The target is a zinc-ribbon domain-containing protein from Atribacterota.

Target sequence: MVLEGEVLKNYWNIFRLKMHLRSLIGEKDQGFLSLGKKAFQLIHDKELEREDLKENVQEILSIEDEIDQVREALHREMGQPPRKQCQSCGKYIDTYARYCPHCGNIQERSKSE

Starting antibody Fv, numbered sequentially along each chain: VH: QVQLVQSGSELKKPGASVKVSCKASEYLSTKPYMNWVKQAPGQGFEWMGWILTVIGKTTYAQGFTGRFVFSLDTSVSTAYLQISSLKAEDTATYYCANRFKRALAYWGQGTTVTVSS VL: DVVMTQTPPSLPVNPGEPASISCRSSQSLLDSNGDNLLHWYLQKPGQSPQLLIYKASNRASGVPDRFSGSGSGTDFTLKISWVEAEDVGVYFCSQSNYEPETFGGGTKLEIK

This is the structural model for those sequences.
């Protein structure tokens, strides 16, 4: 059986996620542009207060979070989930594994640094 | 801000099916995941899984891998939860939700499904 | 699945008094970025849940600064520096460090 349909579906999914990511990055750039224009005008008018830019910042933070979510989805579609070492036997296992499939010991989520 | 408006509450008999809708305001298409959450009467929450809005890929929590189906109609910015072969234990309020910073930040108002003889 | 244990299950408080709610997880909620993936929600009577605190200590937009979260790893606390009538409802913690996401059993806040 030829698996070309599943391979093409996977490439199409990756393509659509990449297009969406590119669109979100563009929205982020527009958000920064809007923030900069508003800040410039308020500084020029000597009227800048912290609350004046709060909505713009929250919008950018929301877009950044959407970018992070799409990057996670894209990583999942392009490859294997990240791996960690079993805390007991040291073999590589899925990052989200609660139990090591090799030794059976319970796992905590990996800590970086 | 995202507003999620769900379909109205439903009274069903065992064995029937129900399809709960979750319509997003203008910005649903920018939220990558739609999550579904169950709250049985007088109880806490069970996360049911998600659908990835860009590509339609689904993940179901264990316990929700059979009779529960998530789907999308992007032309009307709407996500759906379909439950087939309804059982009494399916009586609950079902929520759709989007994340911010890994938390479920934006919730629909909930749809109560009551399954009784 | 990660077990989330909330205490107390019921919390009667006089208006203007502080309140404290505890949440303990069976696994560390500290992720590889140094974030504690523990969140707090309020469900007011007849309403859907409202996010109060994300990642242990960050207030969600529009949440009054009388709400604060603290803790790390497995032990977390939500504090209300003074309780108001509008705070009545059920408080839930949740963790999103492990799939499936799991929730605490809830704490019902009541005015005495």
């Amino acid at each position: 059986m030829v698996l070309e349909g599943e391979v093409l579906k996977n490439y199409w999914n990756i393509f659509r996620l990449k297009m969406h990511l590119r669109s979100l990055i563009g929205e982020k750039d527009q958000g920064f542009l809007s923030l900069g224009k508003k800040a410039f005008q308020l500084i020029h008018d000597k009227e800048l207060e912290r609350e004046d830019l709060k909505e713009n910042v929250q919008e950018i933070l929301s877009i950044e979070d959407e970018i992070d979510q799409v990057r996670e989805a894209l990583h999942r579609e392009m490859g294997q989930p990240p791996r960690k070492q079993c805390q007991s036997c040291g073999k590589y296992i899925d990052t989200y594994a609660r139990y090591c499939p090799h030794c059976g010991n319970i796992q905590e989520r990996s800590k970086s640094e | 801000q995202v507003q999620l408006v769900q379909s109205g509450s439903e009274l069903k008999k065992p064995g029937a099916s129900v399809k709960v809708s979750c319509k997003a305001s203008e910005y649903l298409s920018t939220k990558p995941y739609m999550n579904w959450v169950k709250q049985a009467p007088g109880q806490g929450f069970e996360w049911m899984g998600w659908i990835l809005t860009v590509i339609g890929k689904t993940t179901y929590a264990q316990g929700f891998t059979g009779r529960f189906v998530f789907s999308l109609d992007t032309s009307v910015s709407t996500a759906y939860l379909q439950i087939s072969s309804l059982k009494a234990e399916d009586t609950a309020t079902y929520y759709c939700a989007n994340r911010f910073k890994r938390a479920l930040a934006y919730w629909g108002q909930g749809t109560t499904v009551t399954v009784s003889s | 699945d990660v077990v989330m244990t909330q205490t107390p299950p019921s919390l009667p408080v006089n208006p203007g008094e502080p309140a404290s709610i505890s949440c303990r997880s069976s696994q560390s909620l500290l992720d590889s970025n140094g974030d504690n993936l523990l969140h707090w929600y309020l469900q007011k009577p007849g309403q859907s849940p409202q996010l109060l605190i994300y990642k242990a200590s960050n207030r969600a937009s529009g949440v009054p600064d009388r709400f604060s979260g603290s803790g790390s790893g497995t032990d977390f606390t939500l504090k209300i520096s003074w309780v108001e009538a509008e705070d009545v409802g059920v408080y839930f913690c949740s963790q999103s460090n492990y799939e499936p996401e799991t929730f605490g059993g809830g704490t019902k806040l009541e005015i005495k």

All structures and binding effects described here come from computation, and none has been measured.

The first round pairs heavy P32L with heavy V54Y, and the variant ranks lower than the starting design. Heavy Pro32 rests against the target's Glu66, Gln69 and Val70; leucine keeps the latter two and makes a backbone hydrogen bond to Glu66. At heavy 54, tyrosine still touches the target's Arg16 and His20 but loses valine's contact with Leu17 and its backbone hydrogen bond to Arg16. The binder shifts, and heavy Leu52 leaves the target's Ala73. The added bulk may fit poorly, though neither replacement is isolated.

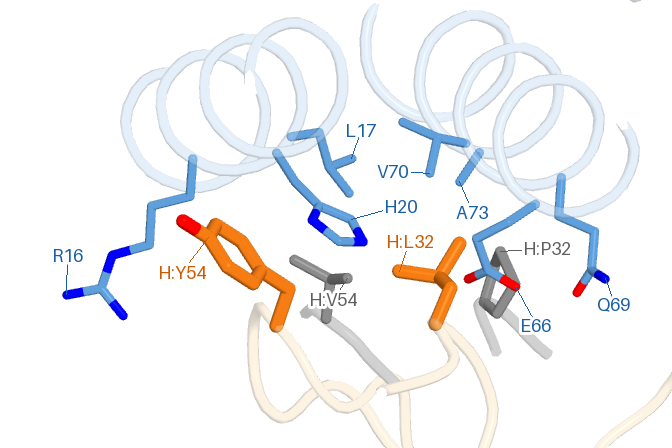
Heavy P32L and V54Y near the target's Arg16, His20, Glu66 and Gln69, with old side chains gray, new ones orange and target residues blue. Here and below, any dashes link polar atoms that lie close in one sampled model; the text counts only contacts that most of the models share.

Heavy K57H with heavy F100L ranks far lower, and the complex can no longer be modelled with confidence. Heavy Lys57 forms a salt bridge with the target's Glu77, which a shorter, mostly neutral histidine is unlikely to keep. Heavy Phe100 lies across the target's Leu61, Ser62 and Asp65, where leucine would offer less surface.

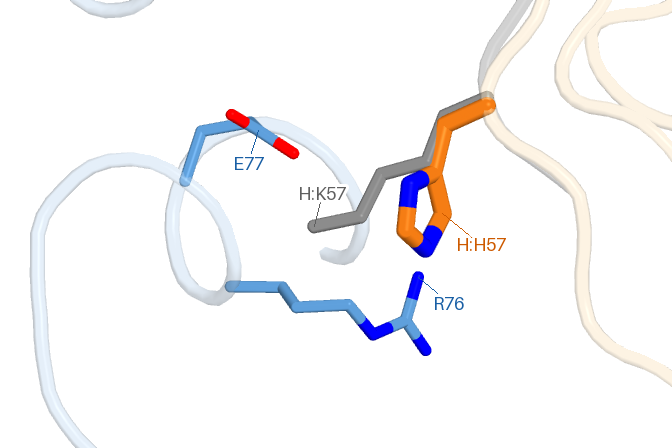
Heavy K57H on the earlier pose, beside the target's Arg76 and Glu77.

Combining heavy K31L and light L30F is predicted to make binding much weaker. Heavy Lys31 hydrogen-bonds to the target's Ser62 and pairs with Glu66, and leucine's side chain can do neither. Light Leu30 has no stable target contact, so the lost polar group is the likelier cause, but the variant gives no reliable structure to check.

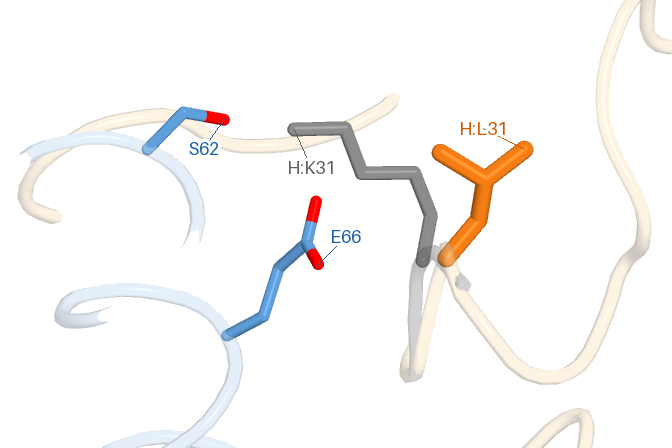
Heavy K31L on the earlier pose, beside the target's Ser62 and Glu66.

With heavy P32K and heavy V54M, the design ranks far lower and its placement becomes uncertain. Both replacements put long, flexible side chains where compact ones meet the target, around Val70 and Leu17 respectively. As in the first round, crowding at either site is plausible.

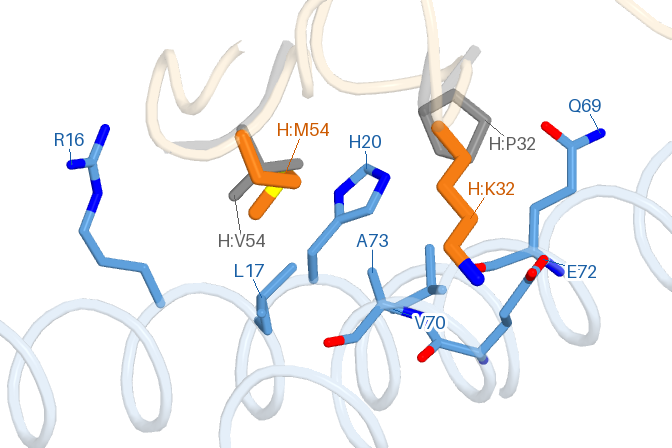
Heavy P32K and V54M on the earlier pose, near the target's Arg16, Leu17, Gln69 and Val70.

Light Y98K ranks about the same and is not kept. Neither tyrosine nor lysine touches the target consistently here, which probably explains why so different a side chain matters so little.

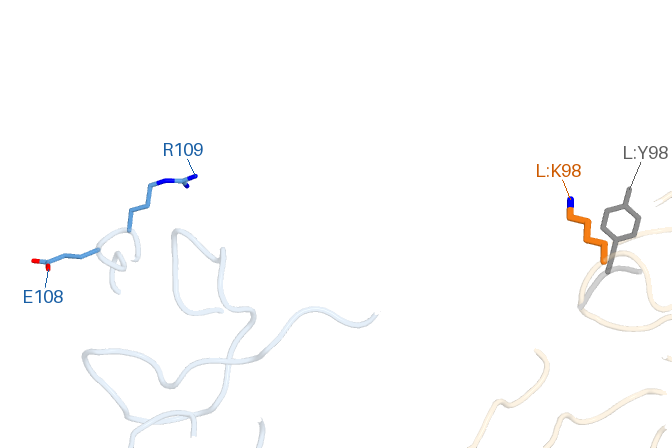
Light Y98K with the target's Glu108 and Arg109.

The next round, heavy F100N with light N97S, ranks far lower. Light Asn97 makes no lasting target contact, whereas the small, polar asparagine at heavy 100 gives up the ring that covers the target's Leu61, Ser62 and Asp65. No dependable binding arrangement emerges. Both variants lacking this ring fare badly, suggesting that it matters, although each carries a second replacement.

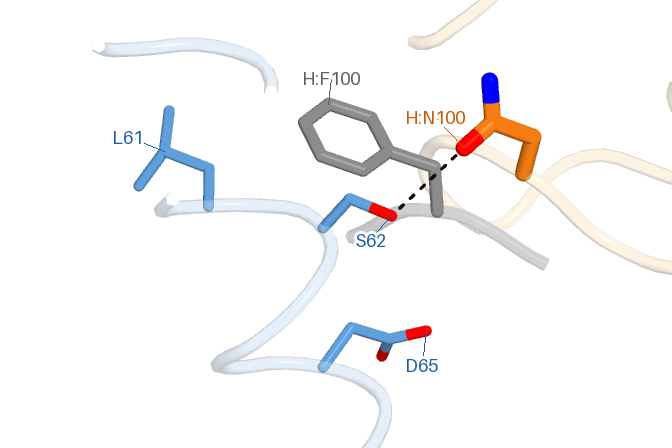
Heavy F100N beside the target's Leu61, Ser62 and Asp65.

Heavy K57M, on its own, is predicted to bind far more weakly. Methionine has much of lysine's length but no charge to pair with the target's Glu77, and the modelled complex becomes unreliable. This points to the salt bridge as an anchor, and its loss could also account for the earlier histidine variant.

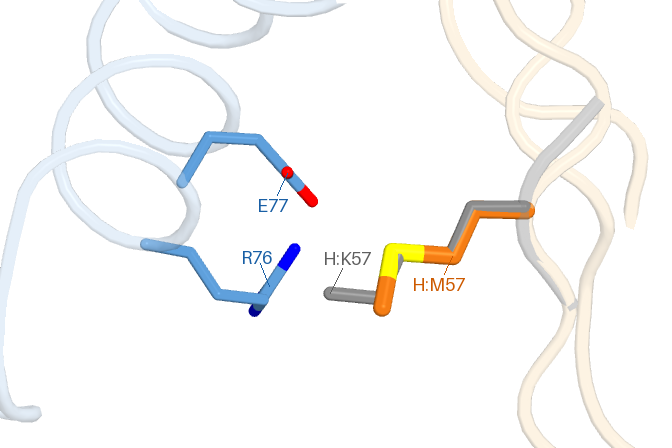
Heavy K57M on the earlier pose, beside the target's Arg76 and Glu77.

Heavy K101W together with light D31N ranks far lower, with no clear placement on the target. Light Asp31 has no steady contact, and heavy Lys101 bonds to the target's Asp65 through its backbone. Tryptophan could in principle keep that bond, so the contacts alone do not explain the drop. Its bulk, or the loss of positive charge near an acidic surface, may contribute.

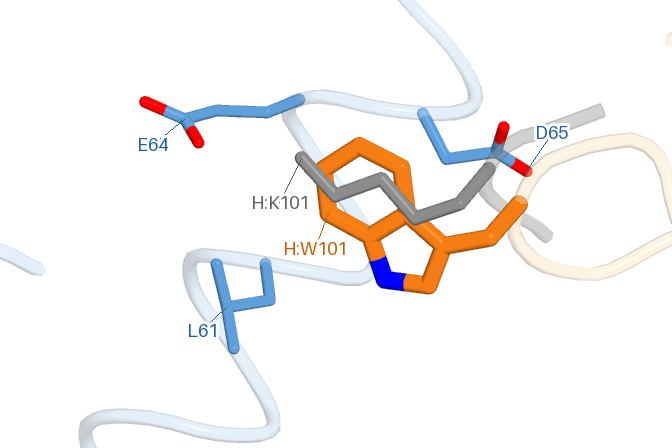
Heavy K101W near the target's Leu61, Glu64 and Asp65.

The single replacement heavy R99H also ranks far lower. Heavy Arg99 makes a backbone hydrogen bond to the target's Gln69, and the variant cannot be placed confidently. Arginine may help shape the CDR-H3 loop or complement the acidic target, but its one contact does not settle the question.

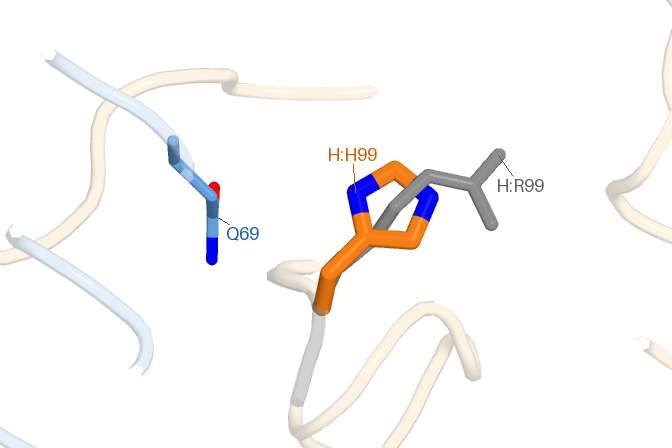
Heavy R99H on the earlier pose, beside the target's Gln69.

Heavy P32A with light S61I ranks higher and becomes the current lead. The binder shifts, and heavy 32 trades proline's contacts with the target's Glu66, Gln69 and Val70 for a backbone hydrogen bond to Glu66. Unlike proline, alanine has an amide hydrogen to donate. Leucine makes such a bond too, in a variant that ranks lower, so the bond alone is no guarantee. Light Ile61 also reaches the target's Gln58, where serine has no regular contact, and either replacement could supply the gain.

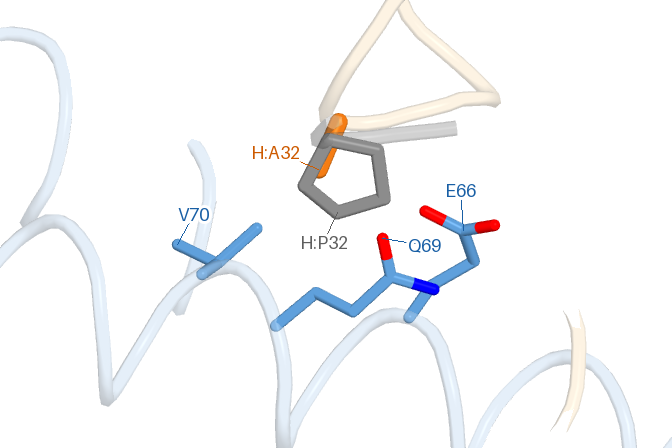
Heavy P32A beside the target's Glu66, Gln69 and Val70.

Adding heavy Y33N and heavy I55H to the current lead gives a design that ranks far lower and lacks a trustworthy structure. Heavy Tyr33 leans on the target's Gln69 and hydrogen-bonds to Arg76, a reach asparagine probably cannot match. Heavy Ile55 nestles against the target's Asn13, Leu17 and Glu77, where a polar ring may fit less well.

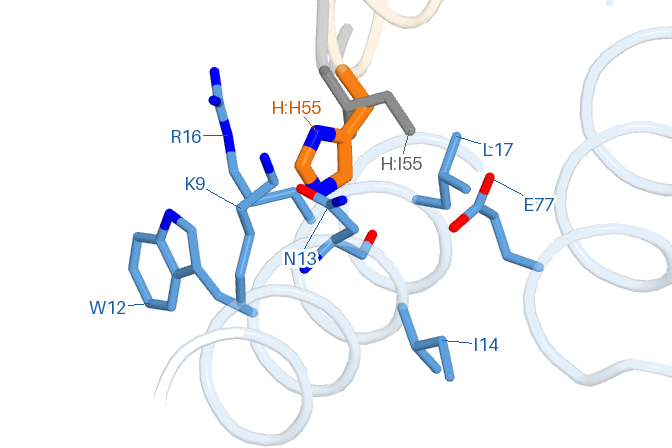
Heavy I55H on the earlier pose, near the target's Asn13, Leu17 and Glu77.

Heavy L52V is predicted to bind more tightly and is carried forward. Leucine presses on the target's Ala73, while the shorter valine only grazes Ala73 and Leu17. The binder resettles: heavy Tyr33 now contacts Ala73 and hydrogen-bonds to its backbone, and heavy Trp50 gains contact with the target's Arg76. In exchange, heavy Val54, Ile55 and Phe100 lose touch with the target's Leu17, Glu77 and Ser62, respectively. The smaller side chain seems to help by letting its aromatic neighbours close in.

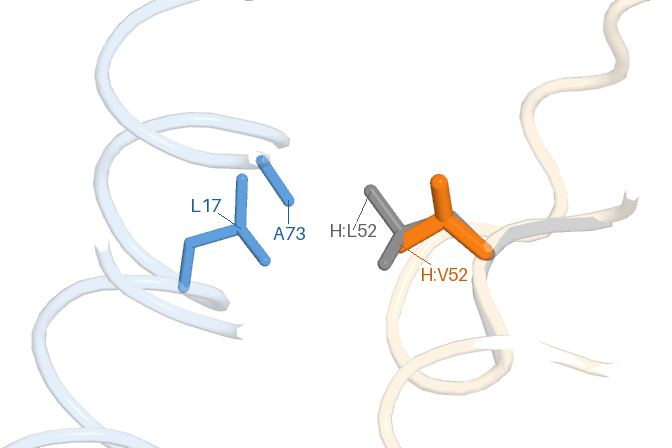
Heavy L52V beside the target's Leu17 and Ala73, with the old binder laid onto the new pose.

Heavy I55Y plus light Y98S ranks far lower than the current lead, leaving the binding geometry unresolved. Tyrosine may be too large for heavy Ile55's place against the target's Asn13 and Leu17. Light Tyr98 now touches the target's Tyr92, however, so removing its ring may also carry a cost, despite the earlier neutral result with lysine.

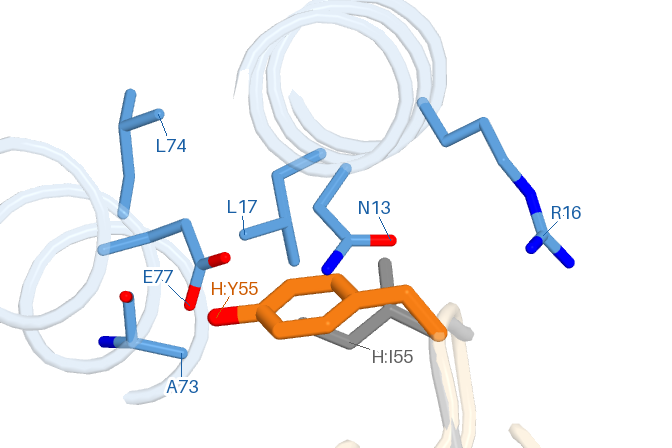
Heavy I55Y on the earlier pose, near the target's Asn13, Leu17, Ala73 and Glu77.

With heavy T30R and heavy K31H, the design ranks higher and takes over as the current lead. Heavy Thr30 only brushes the target's Glu66, but arginine reaches a salt bridge with Glu59 and a hydrogen bond with Ser62. Heavy His31 exchanges lysine's salt bridge to Glu66 for a hydrogen bond and close contact, staying polar where the earlier leucine does not. As the binder shifts, heavy Tyr27 gains a hydrogen bond to the target's Glu27, while heavy Glu26 comes near the like-charged Glu59. The pair appears to engage more of this acidic surface, though their separate shares are unknown.

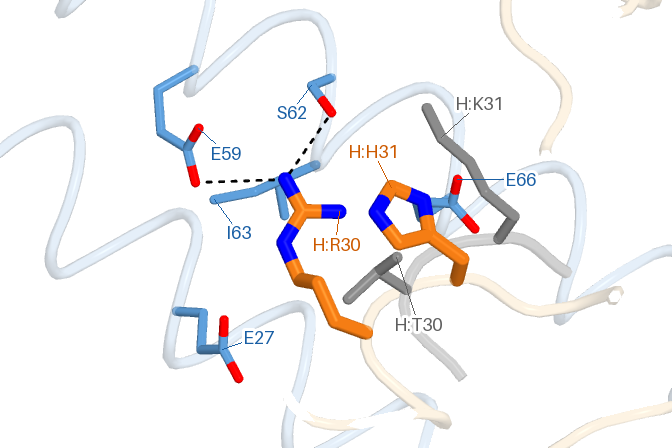
Heavy T30R and K31H near the target's Glu27, Glu59, Ser62 and Glu66.

Heavy Y33D with heavy I55T is predicted to bind much more weakly, and no convincing complex results. Aspartate removes the ring that meets the target's Gln69 and Ala73 and brings negative charge toward an acidic helix. Threonine keeps isoleucine's branching but offers less nonpolar surface to the target's Asn13 and Leu17. Either change could be responsible.

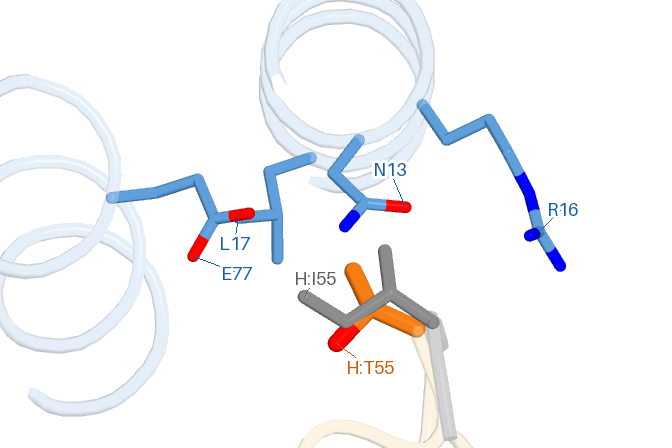
Heavy I55T on the earlier pose, near the target's Asn13, Arg16, Leu17 and Glu77.

The best design overall carries heavy T30R, K31H, P32A and L52V with light S61I. It ranks far higher than the start, and its interface is predicted with confidence.

Final sequence: VH: QVQLVQSGSELKKPGASVKVSCKASEYLSRHAYMNWVKQAPGQGFEWMGWIVTVIGKTTYAQGFTGRFVFSLDTSVSTAYLQISSLKAEDTATYYCANRFKRALAYWGQGTTVTVSS VL: DVVMTQTPPSLPVNPGEPASISCRSSQSLLDSNGDNLLHWYLQKPGQSPQLLIYKASNRAIGVPDRFSGSGSGTDFTLKISWVEAEDVGVYFCSQSNYEPETFGGGTKLEIK

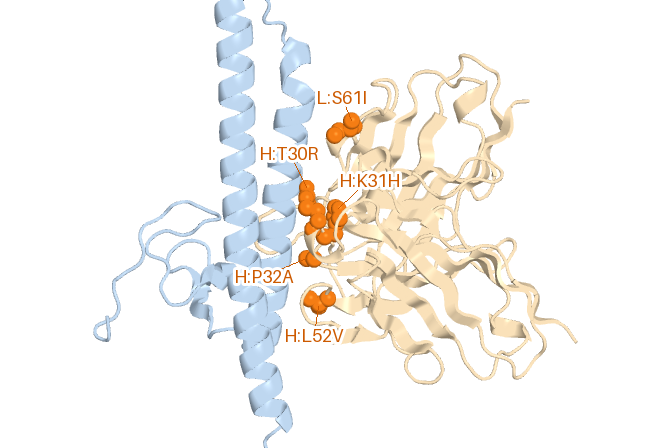
The whole final complex, with the target pale blue, the binder pale orange and side chains that differ from the start as orange spheres.

The predictions favor a binder that meets this helical, largely acidic site with positive charges and hydrogen-bond donors, mostly from the heavy chain. The clearest case is heavy Lys57 against the target's Glu77. Heavy Arg99 at the target's Gln69 is also worth keeping, and probably heavy Lys101 at Asp65. Heavy Arg30 and a polar heavy 31 suit the target's Glu59, Ser62 and Glu66. Light Ile61 at the target's Gln58 and a salt bridge from light Glu99 to Arg76 extend the interface.

Between the charges, the models favor small side chains at heavy 32 and 52, and branched nonpolar ones at heavy 54 and 55 near the target's Leu17. They keep aromatic rings at heavy 33, 50 and 100, facing the target's Ala73, Arg76 and Asp65 respectively. Much of this evidence comes from paired replacements, so it is less certain position by position. On these predictions, avoid neutralizing heavy 57, replacing heavy Arg99 with histidine, removing the rings at heavy 33 and 100, enlarging heavy 32 or 54, or making heavy 55 polar or bulky.